A minibinder against ribosomal silencing factor RsfS

The starting design was a 70-residue minibinder that lay with its first and third helices against the ribosomal silencing factor RsfS from Oscillospiraceae. All structures and binding effects described here were computed, and none was measured.

Target sequence: MACENKTVNIIFQVLDSKKAKDIEVLDVRGLTTLADYFIIATGGSDRQVQALCDHVEEELEKQDVFPVNKEGYRSGEWVLLGYDDAIVHIFQQEPRDFYDLARIWKDAVSVDMSDIAVQ

Starting binder sequence: HKLNGKEYSPKQKKKIKKILFEIKKNMEKLTDVPPGKMSDKEFEKVVDKGLKVNSLEALKLALEYIKKNQ

Folding the sequences together gives this model.
Amino acid sequence: MACENKTVNIIFQVLDSKKAKDIEVLDVRGLTTLADYFIIATGGSDRQVQALCDHVEEELEKQDVFPVNKEGYRSGEWVLLGYDDAIVHIFQQEPRDFYDLARIWKDAVSVDMSDIAVQ
Amino acid sequence: HKLNGKEYSPKQKKKIKKILFEIKKNMEKLTDVPPGKMSDKEFEKVVDKGLKVNSLEALKLALEYIKKNQ
């Protein structure tokens, strides 16, 4: 198990299996009150960003886990999908590069997910 | 399932603002911003403008303001 948080592992596995690019899992505990984890990924188009979001929701719903916040879905440029202890950010490439969220928390521990990656 | 609508209560807005000010402080620290350069009053106006739409818009405008003033 690559992360101690079961929800984070499921989110990563969905994003990876659906070919999201550059998936980062950041442990932000102690750095911010926003969440315990951020998951950041890139989709190749507005439709893929929306589809990645849908797949994450569908898989977590099977576990009785529901988002508390979902914004940006219509445009598919940057979707914020918030869960109790993890926030998923699914971007197209250009907004990902511009907003550079990972830089804000550069001191966060990047969680190695390679043990459960399938790409 | 239901997601929260775009109408935030005063308590929710206060929580979102607190989080966005936390981000401002982190970025000021990372970029060694001089005292007073990024006005809290002006930052709050930017955040409030975004909150008329939703929390993601507030985050976008907050980050744009921070980036512009680094």

The binder's first helix ran from the target loop carrying Thr32, Thr33 and Leu34 across to target Ile104, Trp105 and Lys106. Its third helix covered Glu71, Trp78 and Leu80 on the target's strands and continued to Phe98 and Tyr99 on a target helix. Loop residues near the binder's N terminus also reached the target.

The first mutant, Lys60Tyr, replaced a third-helix lysine that rested against target Trp78 and Tyr99. With it installed, the design was predicted to be a far inferior binder. No reliable pose emerged, so the cause was uncertain, but a rigid ring may not fit where a slender, flexible chain lay against the aromatics.

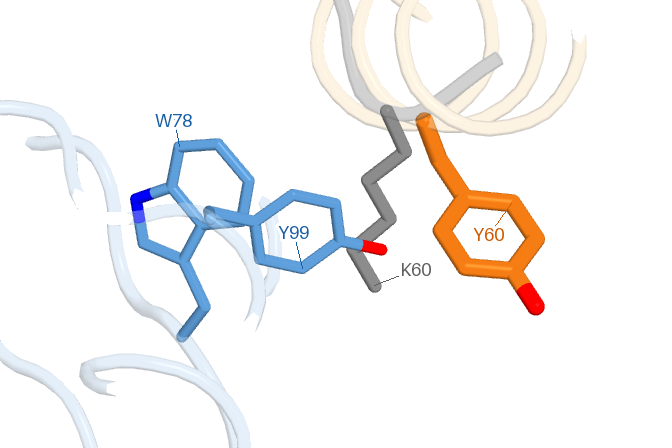
Lys60Tyr beside target Trp78 and Tyr99, with the old side chain in gray, the new one in orange and target residues in blue. Dashes in these pictures mark polar contacts in a single prediction; a bond that most other predictions lack is treated as absent in the text.

Leu56Ile altered a third-helix residue that nestled against target Glu71, Trp78 and Leu80 and hydrogen bonded to that glutamate through its backbone. The modelled complex seemed much more loosely bound. The binder could not be placed with confidence, though branching nearer the backbone plausibly suited this site poorly.

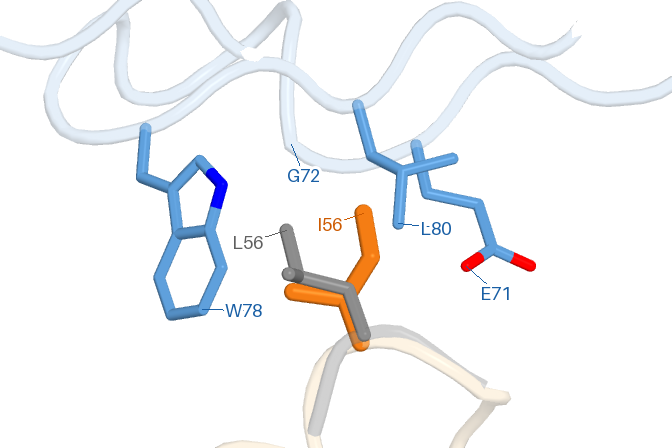
Leu56Ile laid onto the earlier design's pose, with target Glu71, Gly72, Trp78 and Leu80.

Asn26Ile/Met27Asp changed the first helix, where the asparagine grazed target Leu31, Ile104 and Trp105 and the methionine leaned on target Ile104. Relative to the working design, still the starting sequence, the pair was predicted to disfavor complex formation. There was no trustworthy pose to inspect. A carboxylate beside a hydrophobic side chain could be costly, but the two edits could not be separated.

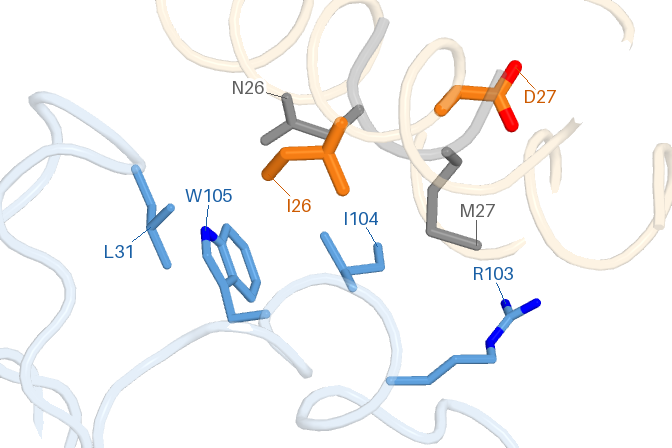
Asn26Ile/Met27Asp near target Leu31, Arg103, Ile104 and Trp105.

Ser55Ala removed a hydroxyl at the start of the third helix that hydrogen bonded to target Glu71. Predicted affinity was essentially neither gained nor lost. Alanine only brushed the glutamate, suggesting that the bond had been worth little, perhaps because water could replace it. The serine stayed.

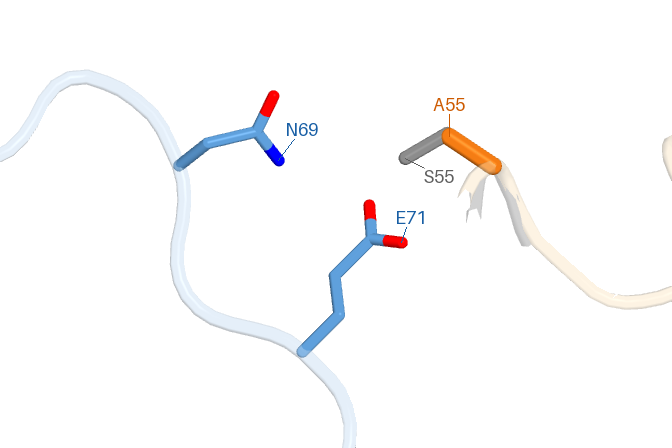
Ser55Ala with target Asn69 and Glu71.

Ile19Tyr enlarged a first-helix residue that touched target Leu34. The computed interaction benefited greatly, and this mutant became the working design. Tyrosine kept that contact and extended to target Phe38 and Trp105, probably filling hydrophobic space beyond the isoleucine's reach. Elsewhere, binder Lys15 met target Leu34 and binder Leu30 met target Arg103, while binder Ile23 and Glu64 drew away from target Trp105 and Phe98, respectively.

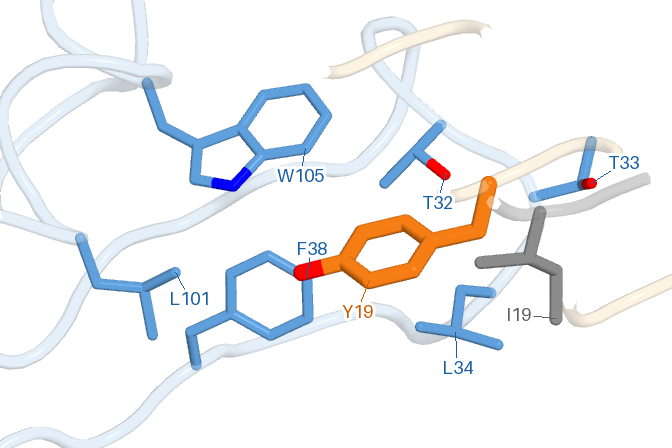
Ile19Tyr among target Thr32, Thr33, Leu34, Phe38, Leu101 and Trp105.

Leu56Ile was then made in the Tyr19 background, where the leucine still sat against target Glu71, Trp78 and Leu80. Once it was introduced, the predicted interaction weakened. Isoleucine retained those partners and the backbone hydrogen bond, and some packing was added elsewhere, but binder Ser55 lost a hydrogen bond to target Asn69. Taken together, the two backgrounds suggested that leucine's shape mattered as well as its hydrophobicity.

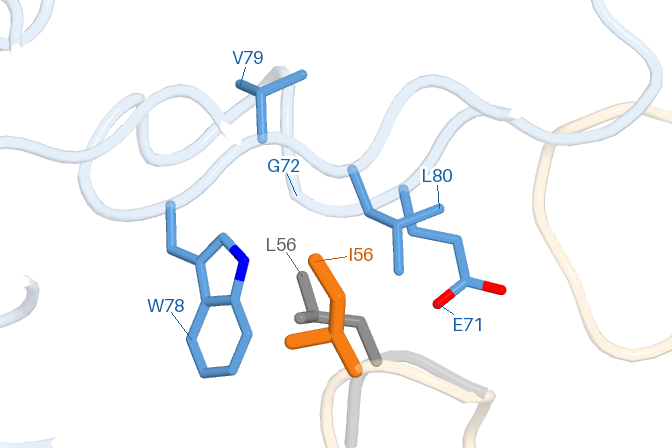
Leu56Ile with target Glu71, Gly72, Trp78, Val79 and Leu80.

Leu63Ile made the same exchange farther along the third helix, at a residue lying against target Tyr99. With this edit, the model indicated a far superior binder, and it was carried forward. Isoleucine touched both Tyr99 and Ile104 of the target. Binder Ile23 also regained target Trp105, and binder Asn26 hydrogen bonded to the backbone of target Ile104. Moving the branch apparently let both helices seat better.

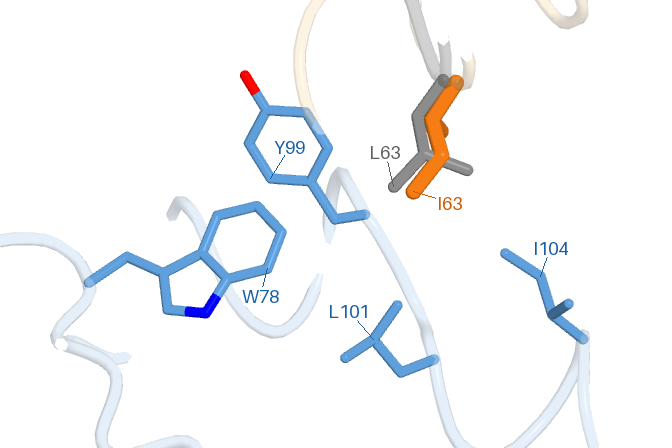
Leu63Ile among target Trp78, Tyr99, Leu101 and Ile104.

Tyr8Leu/Met38Ile changed two loop residues. The tyrosine hydrogen bonded to target Glu71, whereas the methionine had no lasting contact with the target. The modelled complex seemed more tightly bound, and both edits joined the working design. Neither new side chain engaged the target steadily, although binder Lys29 gained a salt bridge to target Asp107. The effect may have been indirect, and neither edit could be credited alone.

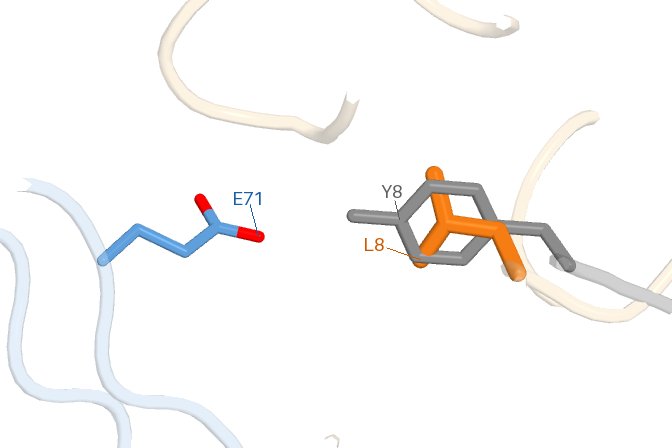
Tyr8Leu with target Glu71.

In Leu3Ile/Lys67His, the loop leucine had rested on target Pro67, Asn69 and Lys70, and the third-helix lysine had lain against target Phe98 and hydrogen bonded to its backbone. Relative to the working design, the pair seemed to leave predicted complex formation unaffected and was not kept. Histidine preserved both of the lysine's interactions, and binder Glu64 also reached target Phe98. Binder Ile3 lost steady contact, so that packing was either dispensable or compensated for.

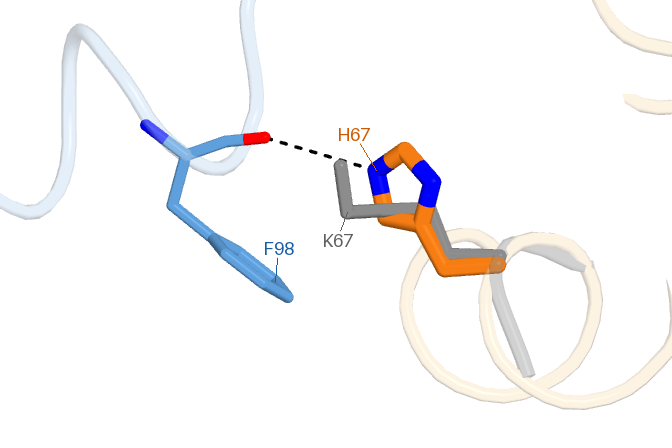
Lys67His beside target Phe98.

Leu30Glu put a charge on the first helix where leucine touched target Arg103 and Lys106. Computed affinity showed no real gain or loss, and leucine was retained. Glutamate kept the packing and formed salt bridges with both basic residues. The cost of stripping water from the charges probably offset their attraction.

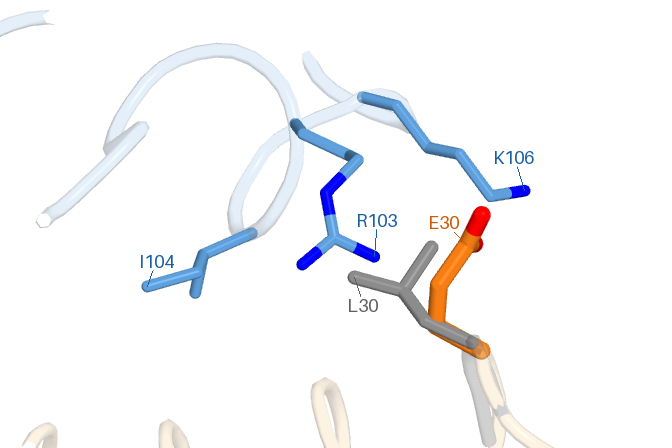
Leu30Glu with target Arg103, Ile104 and Lys106.

Lys15Phe/Met27Leu replaced first-helix residues that contacted target Leu34 and Ile104, respectively. The predicted interaction suffered. Both contacts survived, phenylalanine added target Thr33, and binder Glu64 picked up target Phe98, so the contacts did not explain the decline. Either edit could have been responsible.

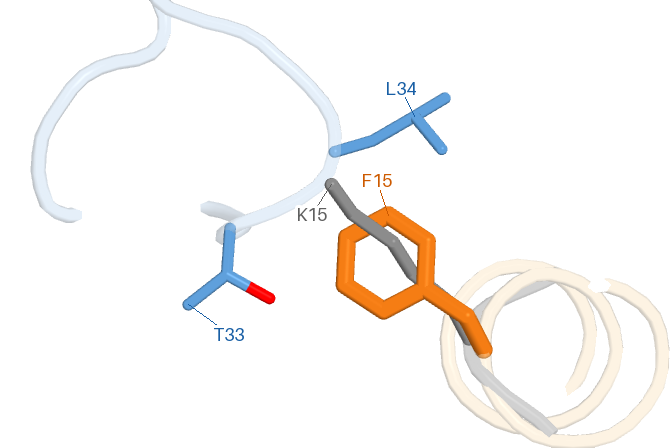
Lys15Phe beside target Thr33 and Leu34.

Ile63Tyr placed an aromatic ring where the third-helix isoleucine bridged target Tyr99 and Ile104. Once it was introduced, the modelled interaction weakened sharply. Tyrosine reached the same partners, but binder Glu64 traded its packing against target Tyr99 for Phe98, and the salt bridge from binder Lys29 to target Asp107 disappeared. The ring was probably too bulky for a site that distinguished even leucine from isoleucine.

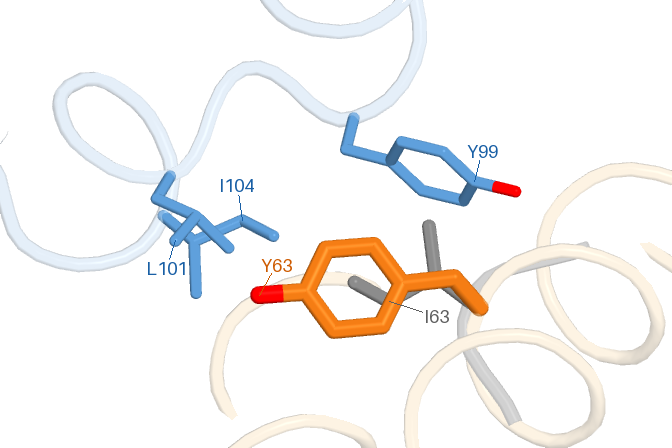
Ile63Tyr with target Tyr99, Leu101 and Ile104.

Lys2Leu changed an N-terminal loop residue that only skimmed target Val68. The result was predicted to be a roughly equivalent binder and was not carried forward. Leucine found no stable partner on the target, consistent with a peripheral position that contributed little.

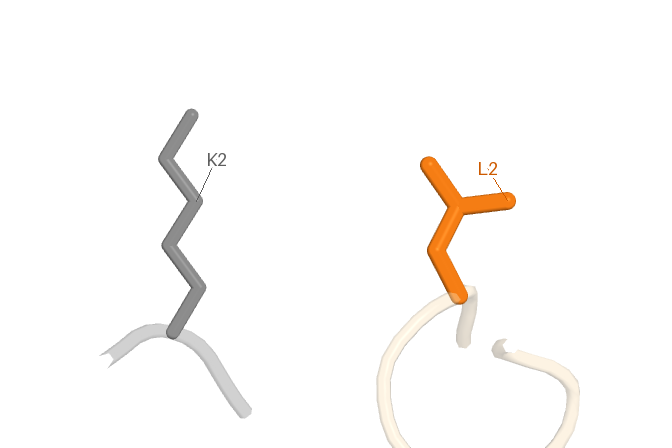
Lys2Leu with the old binder laid onto the new pose and no target residue near enough to draw.

Ile23Phe enlarged a first-helix residue seated against target Ile104 and Trp105. The computed complex seemed more loosely bound. Phenylalanine exchanged target Trp105 for Leu101 while keeping Ile104. Binder Leu30 gained contact with target Ile104, but binder Ile63 lost it, and the binder's Asn26 hydrogen bond and Lys29 salt bridge both vanished. Accommodating the ring likely displaced its neighbours.

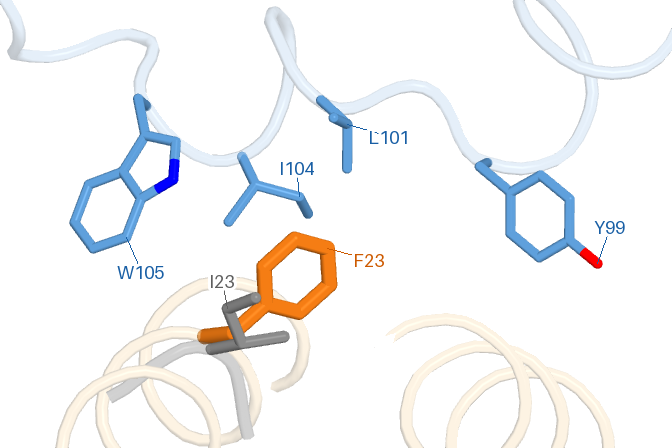
Ile23Phe among target Tyr99, Leu101, Ile104 and Trp105.

Asn26Gly removed a first-helix side chain that lay against target Ile104 and hydrogen bonded to its backbone. Compared with the working design, the edit was expected to disfavor complex formation. Glycine made no persistent contact. Both the missing amide and glycine's tendency to destabilize helices could have contributed.

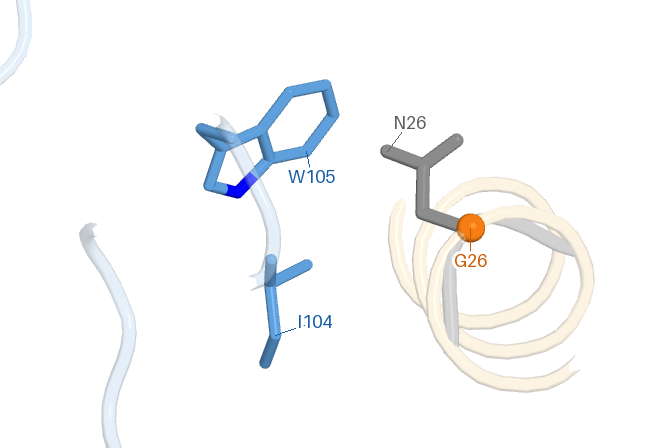
Asn26Gly beside target Ile104 and Trp105.

Tyr19Leu replaced the first-helix ring that contacted target Leu34, Phe38 and Trp105 and hydrogen bonded to the tryptophan. As a result, a great deal of predicted affinity was lost. Leucine still touched target Leu34 and Trp105, but missed Phe38 and could not make the hydrogen bond. The binder's Lys29 salt bridge went too. Like the original isoleucine, leucine appeared to lack the reach and polar tip that suited this site.

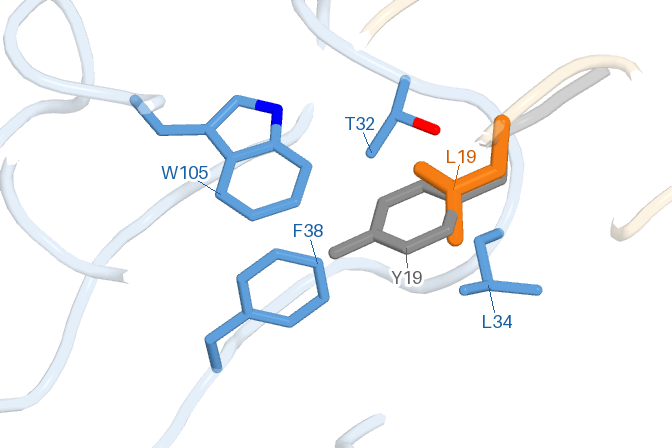
Tyr19Leu with target Thr32, Leu34, Phe38 and Trp105.

Glu64Gln neutralized a third-helix residue that leaned on target Tyr99 and hydrogen bonded to it. The modelled interaction was essentially unaffected, and glutamate stayed. Glutamine kept both interactions and added contact with target Phe98, suggesting that the charge was unimportant here.

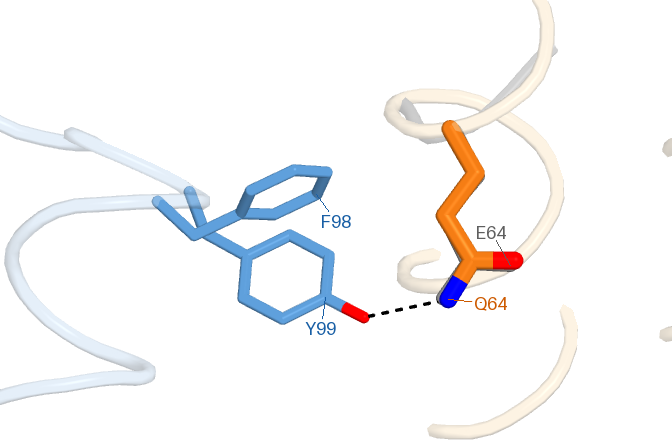
Glu64Gln beside target Phe98 and Tyr99.

The best design in the series carried Tyr8Leu/Ile19Tyr/Met38Ile/Leu63Ile. It was predicted to bind far better than the starting design, and its interface was modelled with confidence.

Final binder sequence: HKLNGKELSPKQKKKIKKYLFEIKKNMEKLTDVPPGKISDKEFEKVVDKGLKVNSLEALKLAIEYIKKNQ

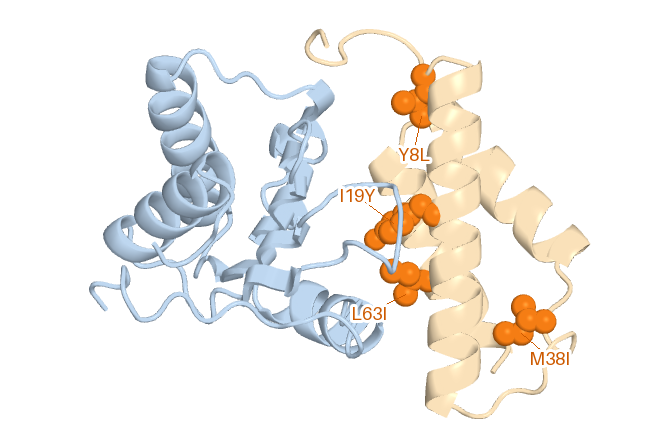
The whole final complex, with the target in pale blue, the binder in pale orange and side chains that differ from the start as orange spheres.

The predictions favored a binder whose two contacting helices closely matched the shape of the target's hydrophobic surface. On the first helix, that meant tyrosine at position 19, reaching target Leu34, Phe38 and Trp105 where smaller aliphatic residues fell short. Isoleucine was preferred to phenylalanine at binder position 23, and asparagine at 26 supplied a hydrogen bond to the backbone of target Ile104. Binder Met27 was best left alone, though it was only changed in paired edits. Away from direct contact, binder Leu8 and Ile38 were favored as a pair.

On the third helix, the models favored Leu56 against target Glu71, Trp78 and Leu80, the flexible Lys60 along target Trp78 and Tyr99, and the compact Ile63 between target Tyr99 and Ile104. They argued against the aromatic rings tried at binder positions 23, 60 and 63, glycine at 26 and isoleucine at 56, so even leucine and isoleucine had to be chosen site by site. New salt bridges from binder position 30, the hydroxyl at 55 and the charge at 64 made little difference to predicted binding, which depended much more on how side chains fitted around the target's aromatic residues.